Client: The target is a cupin domain protein from Alistipes, with this sequence: MSRNPLRELRGDPGGESGGVVSADSREARTGSTTIVDTSESWDGTALPSYPAGTPRITILRITIAPGERLAMHRHPVINAGVVLQGELTVVAENGLSKTFSAGSGIVELVNTFHYGENQGTVPVDLVMFYAGGADLPLSVKR

The starting nanobody, numbered sequentially along its chain, is: QVQLQESGGGLVQAGGSLRLSCAASGSLSEYETVGWYRQAPGKQREFVAISFGRSIKYAGSVKGRFTISRDNAKNTVYLQMNSLEPEDTAVYYCNVDLVVVEYWGQGTQVTVSA

Backbone model:
């Protein structure tokens, strides 16, 4: 994915620059930015190969209530997503952890037990993509 | 939210068989996996058998001896346990899972005597 070579200035010019217009008078621009581009899960471990055979794609919209800690589990499949709201803390079974804020990409652990937790006061909302196969469940509980 | 109730546990001699049932209060087809876990005294809970789509996975220690099946019309999942060994002694739990949404039964005791 190539970088967008054009960048808008941060913030709109003040109200008198080029005349007084609403900050909302600017048009959205077609573009792209990289959220994640990696061959590793968030802990630095190399991802496995994609499974052979017929792929099985699953996309989940996930909400985690404030103060909730999810059960320990592992994913046999590559899974990645984006946090849309809140902050998600993921804790691996060895104690390593990382917190992901809204707008951040997550490349989750594969076959390593971990749990997610919402330590904040607002719901965590995220979309997760699972790159699986017919013979692989999305998760296995401890 | 679904509630799960296991039945069919009990005391059995080594080499015997038992069939566990798990009745769900709602549709099992809403979940990605449906399965059985077990917990022996002093050990962590471990996976036994899970069903997902048309696929089934078994723990290595039970493969060839245990068979999971389900009847979605009756919202029931089963575990047929053959050639039971004392090491199979545990509380067996039914579970349904859609990654972050999971429900567990209360468990049923299976005791295998030598």
């Amino acid at each position: 994915m190539s970088r967008n070579p054009l960048r808008e200035l941060r913030g709109d010019p003040g109200g008198e620059s080029g005349g007084v217009v609403s900050a909302d008078s600017r048009e959205a621009r077609t573009g792209s930015t990289t959220i994640v581009d990696t061959s590793e899960s968030w802990d630095g471990t190399a991802l496995p190969s994609y499974p052979a055979g017929t792929p099985r794609i699953t996309i989940l919209r996930i909400t985690i209530a404030p103060g909730e800690r999810l059960a320990m589990h592992r994913h046999p499949v590559i899974n990645a997503g984006v946090v849309l709201q809140g902050e998600l803390t993921v804790v691996a079974e060895n104690g390593l952890s990382k917190t992901f804020s809204a707008g951040s990409g997550i490349v989750e652990l594969v076959n390593t037990f971990h749990y997610g937790e919402n330590q904040g006061t607002v719901p965590v909302d995220l979309v997760m993509f699972y790159a699986g196969g017919a013979d692989l469940p999305l998760s296995v509980k401890r | 939210q679904v509630q799960l109730q296991e039945s069919g546990g009990g005391l059995v001699q080594a080499g015997g068989s038992l069939r566990l049932s798990c009745a769900a209060s709602g549709s099992l087809s809403e979940y990605e996996t449906v399965g059985w876990y077990r917990q022996a005294p002093g050990k962590q809970r471990e996976f036994v058998a899970i069903s997902f789509g048309r696929s089934i996975k078994y723990a290595g220690s039970v493969k060839g001896r245990f068979t999971i099946s389900r009847d979605n019309a009756k919202n029931t999942v089963y575990l047929q346990m053959n050639s039971l060994e004392p090491e199979d002694t545990a509380v067996y739990y039914c579970n349904v899972d859609l990654v972050v949404v999971e429900y567990w039964g209360q468990g049923t005791q299976v005791t295998v005597s030598a």

Consultant: All the structures and binding outcomes here come from computation, not measurement.

Client: The first step changes the binder with F52W in CDR2 and V100G in CDR3. What happens?

Consultant: Computed binding goes up, and both changes are carried forward. F52 lies against the target's D135, L136 and P137 loop. Tryptophan keeps the P137 contact and adds a hydrogen bond to the D135 backbone. Glycine gives up valine's contacts with the target's I62 and L70 but forms a backbone-to-backbone hydrogen bond with its A71. Elsewhere, binder E32 loses its salt bridge to target R56. This step alone cannot divide the credit.

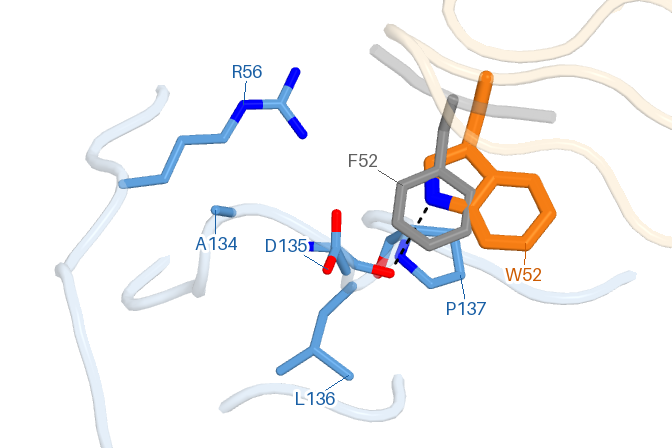
F52W near the target's D135, L136 and P137, with the old side chain gray, the new one orange and target residues blue. Each close-up shows one of several predicted models, with close polar atoms joined by dashes; the text follows the consensus of the predictions, so the two can differ.

Client: What about V101L, also in CDR3?

Consultant: It ranks higher and joins the best design so far. Valine rests against the target's L70, whereas leucine only grazes it, so the contacts do not explain the gain.

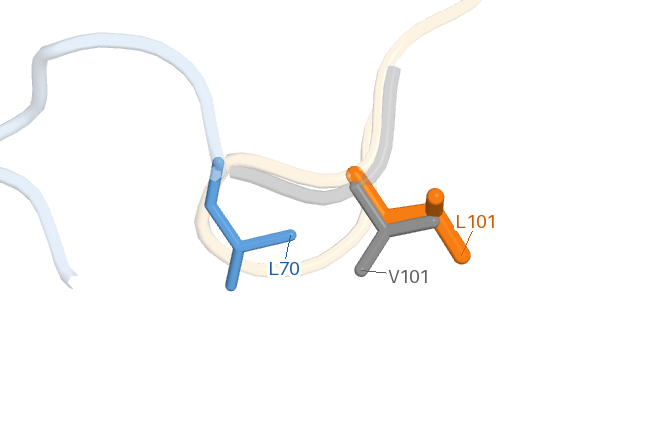
V101L beside the target's L70.

Client: And V99Y, in the same loop?

Consultant: That is a large predicted loss, so valine stays. V99 nestles among the target's L60, H75, Y130, L138 and S139. With tyrosine, the binder cannot be placed reliably. I infer that this pocket suits a compact hydrophobic group and lacks room for a ring.

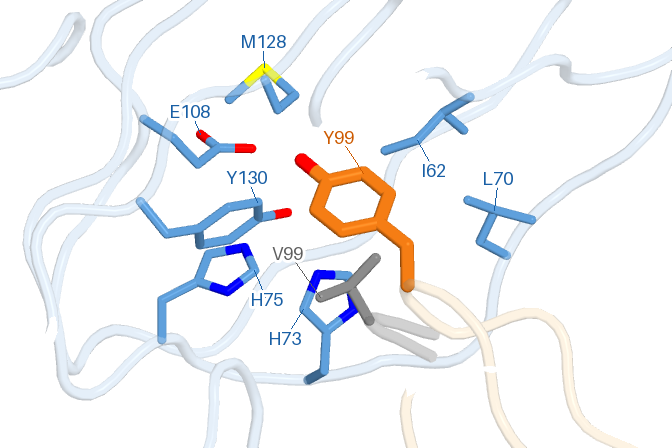
V99Y with the target's I62, L70, H73, H75 and Y130.

Client: Suppose CDR3 takes D97Y and G100D together?

Consultant: The pair ranks far lower and is dropped. No trustworthy arrangement emerges, so the new contacts are unknown. Tyrosine cannot make D97's salt bridge with the target's K141, and aspartate could put a charge near the hydrophobic L70. Either might be responsible.

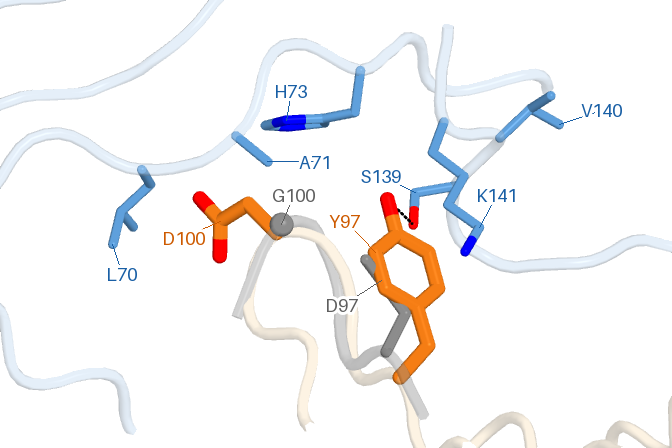
D97Y and G100D with the target's L70, A71, S139 and K141.

Client: What does W52F do?

Consultant: It is predicted to be neutral, and W52 stays. Phenylalanine loses the hydrogen bond to the target's D135 backbone but lies along D135, L136 and P137. Either ring seems adequate, which suggests that V100G supplied most of the first step's gain.

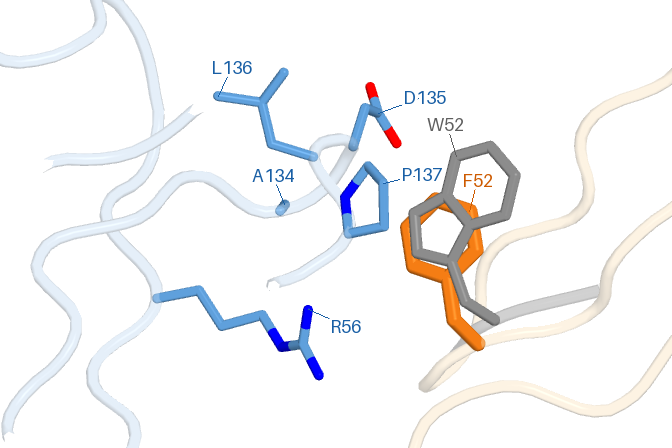
W52F beside the target's D135, L136 and P137.

Client: How does S55D fare in CDR2?

Consultant: Computed binding goes down, so serine remains. S55 hydrogen-bonds to the target's D135, while aspartate finds no lasting partner, and the binder's W52 loses its bond to the D135 backbone too. Repulsion between the negative charges is a plausible contributor.

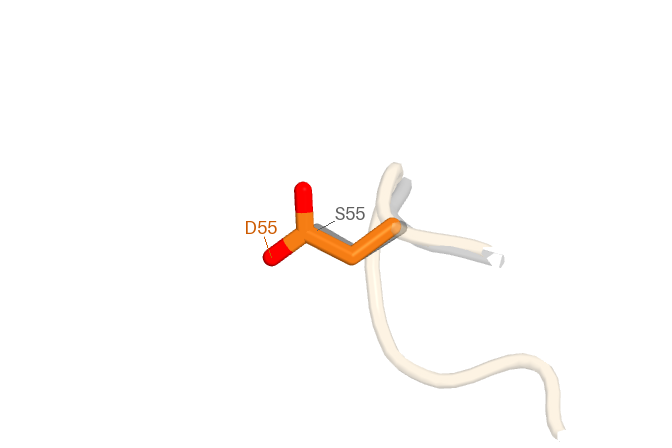
S55D, with the old binder laid onto the new pose and no target residue close enough to draw.

Client: What about L98I in CDR3?

Consultant: It is predicted to weaken binding and is not kept. Both side chains touch L60 on a target strand. The binder's E32 regains its salt bridge to R56 but leaves P137. Isoleucine branches closer to the backbone and may shift the loop, though the contacts give no clear cause.

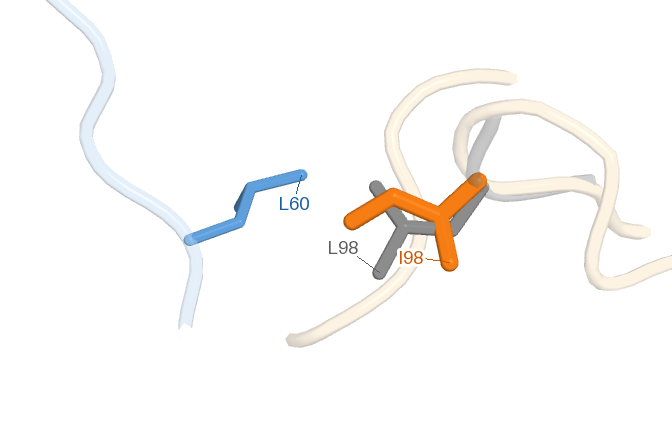
L98I beside the target's L60.

Client: And S55L?

Consultant: This ranks lower, leaving serine in place. Leucine only brushes the target's D135 and cannot replace the hydrogen bond, and W52's bond to that residue's backbone also disappears. Since an uncharged replacement suffers too, the missing hydroxyl may matter in both cases.

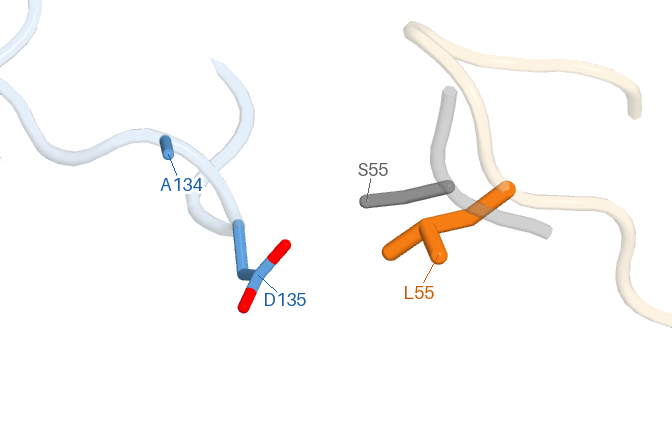
S55L near the target's A134 and D135.

Client: What comes of E32D in CDR1?

Consultant: It brings a predicted gain and becomes part of the best design so far. Glutamate touches the target's P137 and L138 and hydrogen-bonds to the backbones of L138 and S139. Aspartate keeps all but the S139 bond and forms a salt bridge with R56, on a strand. The shorter side chain seems better placed to engage the arginine and the loop at once.

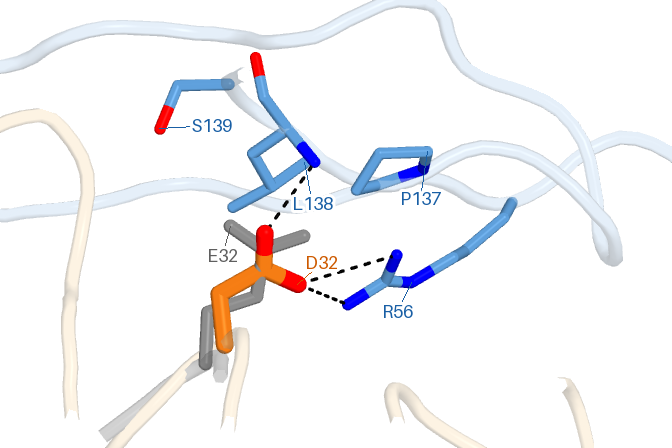
E32D with the target's R56, P137, L138 and S139.

Client: Now S55D together with D97N?

Consultant: Computed binding falls sharply, and neither change is kept. Position 55 again loses its hydrogen bond to the target's D135. Asparagine still touches K141 but has no charge for a salt bridge, and D32's bridge to R56 goes as well. S55D alone cost less in an earlier design, so neutralizing D97 probably adds to the damage.

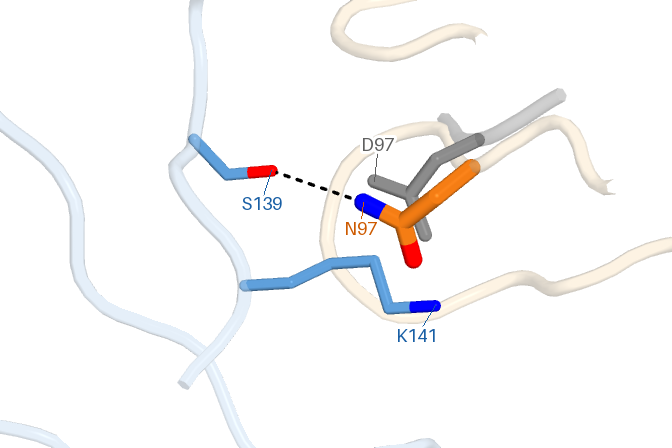
D97N beside the target's S139 and K141.

Client: How about W52V with G100L?

Consultant: The combination is predicted to be strongly deleterious and is set aside. Valine touches the target's D135 and P137 but loses L136 and the backbone hydrogen bond. Leucine reaches I62, I64 and L70, at the cost of the bond to A71, while binder V99 leaves H75. The added hydrophobic contact evidently does not compensate, though the two changes cannot be separated.

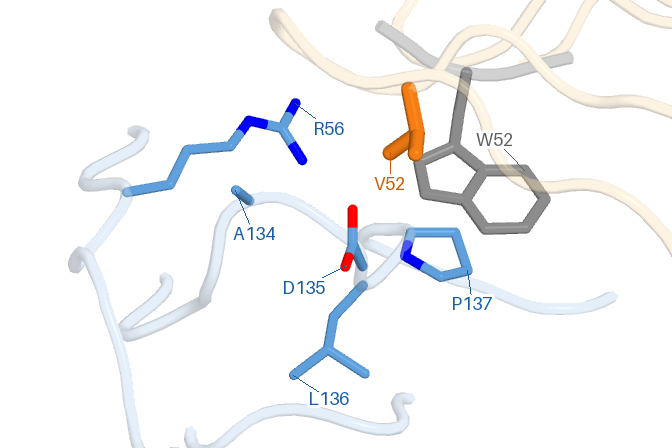
W52V beside the target's D135, L136 and P137.

Client: And S55R with L98W?

Consultant: They rank far lower and are discarded, with no dependable model of the complex. Arginine might seem a natural partner for the target's D135, but it is much longer than the serine that bonds there. Tryptophan may crowd the spot where L98 meets L60. Either or both could be at fault.

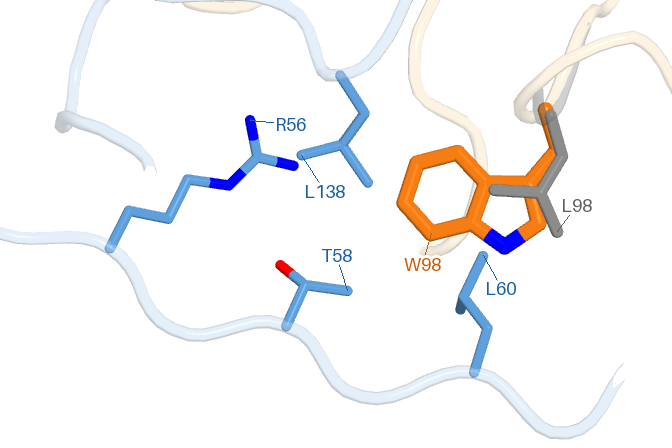
L98W with the target's R56, T58, L60 and L138.

Client: What does G100S do by itself?

Consultant: It gives a predicted loss, so glycine stays. Serine touches the target's L70, but the backbone bond to A71 disappears, as do the hydrogen bonds from binder W52 and S55 to D135. Even a small side chain seems to prevent the close approach or backbone shape that glycine allows.

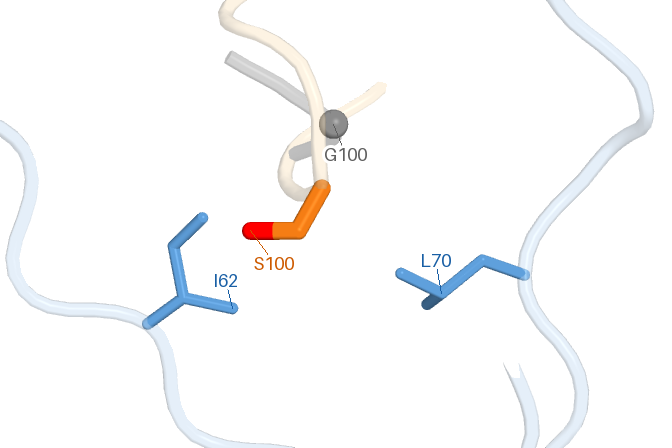
G100S near the target's I62 and L70, with the old binder laid onto the new pose.

Client: What if CDR3 takes N95Y and D97S?

Consultant: Computed binding goes down, and the pair is not adopted. Tyrosine lies against the target's K141, as asparagine does. Serine makes no stable contact, so D97's salt bridge is gone, and binder S55 also loses its bond to D135. This fits a role for the charge at 97, without isolating it.

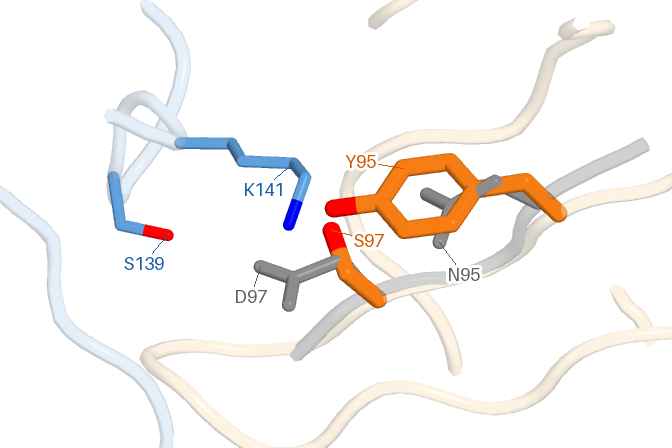
N95Y and D97S with the target's S139 and K141.

Client: And W52F combined with G100V?

Consultant: That is predicted to weaken binding greatly, so the best design so far stands. Phenylalanine still covers the target's D135, L136 and P137, without the hydrogen bond. Valine returns to I62 and L70, the A71 bond is lost, and binder V99 parts from H75. Because W52F alone was neutral earlier, losing glycine is the likelier cause.

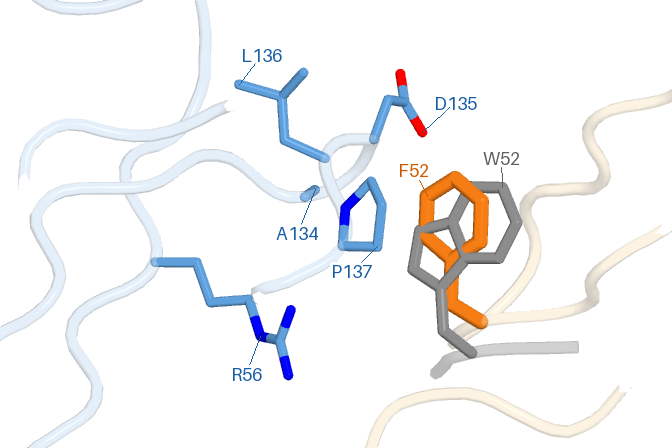
W52F next to the target's D135, L136 and P137.

Client: What about V99R with G100P?

Consultant: The predicted loss is large, and neither is kept. The binder has no reliable placement, so I can only infer reasons. Arginine brings length and charge to V99's largely hydrophobic pocket. Proline locks the backbone and lacks the amide hydrogen that glycine could offer the target's A71.

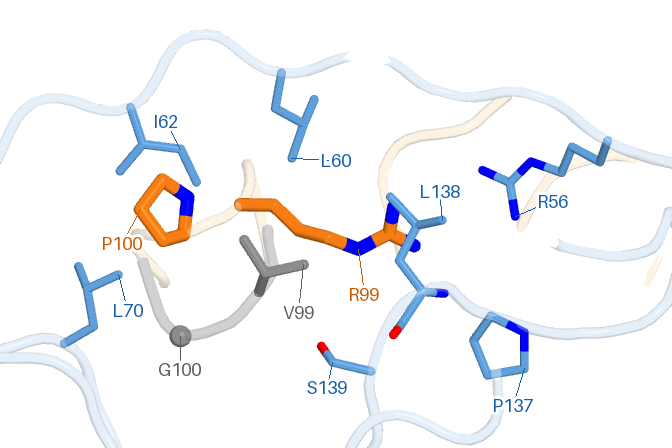
V99R and G100P near the target's L60, I62, L70 and L138, with the variant laid onto the earlier design's pose.

Client: Which design is best overall?

Consultant: The one carrying E32D, F52W, V100G and V101L. It ranks far higher than the start, and its interface is predicted with confidence.

Its sequence is: QVQLQESGGGLVQAGGSLRLSCAASGSLSEYDTVGWYRQAPGKQREFVAISWGRSIKYAGSVKGRFTISRDNAKNTVYLQMNSLEPEDTAVYYCNVDLVGLEYWGQGTQVTVSA

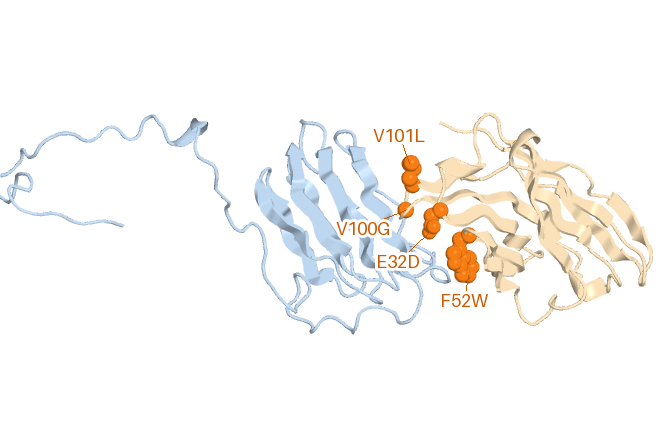
The whole final complex, with the target pale blue, the binder pale orange and the side chains that differ from the start as orange spheres.

Client: So what does this target want from a binder?

Consultant: The predictions favor a CDR3 that fits closely. Position 99 suits a compact valine among the target's L60, H75, Y130, L138 and S139, and position 100 suits glycine, whose backbone bonds to A71. Leucine is preferred over isoleucine at 98, against L60, and over valine at 101, for unclear reasons.

Around that core, they favor acidic side chains facing the target's positive charges: D32 at R56, and D97 at K141, which E102 also pairs with and N95 and W104 touch. The target's loop from D135 to P137 suits an aromatic ring at 52, either tryptophan or phenylalanine, and a small hydrogen-bonding serine at 55.

They disfavor bulk at 99, aspartate or leucine at 55, and every side chain tried at 100, even those that add hydrophobic contact. Removing the charge at 97 also looks costly, although that was only tried alongside other changes.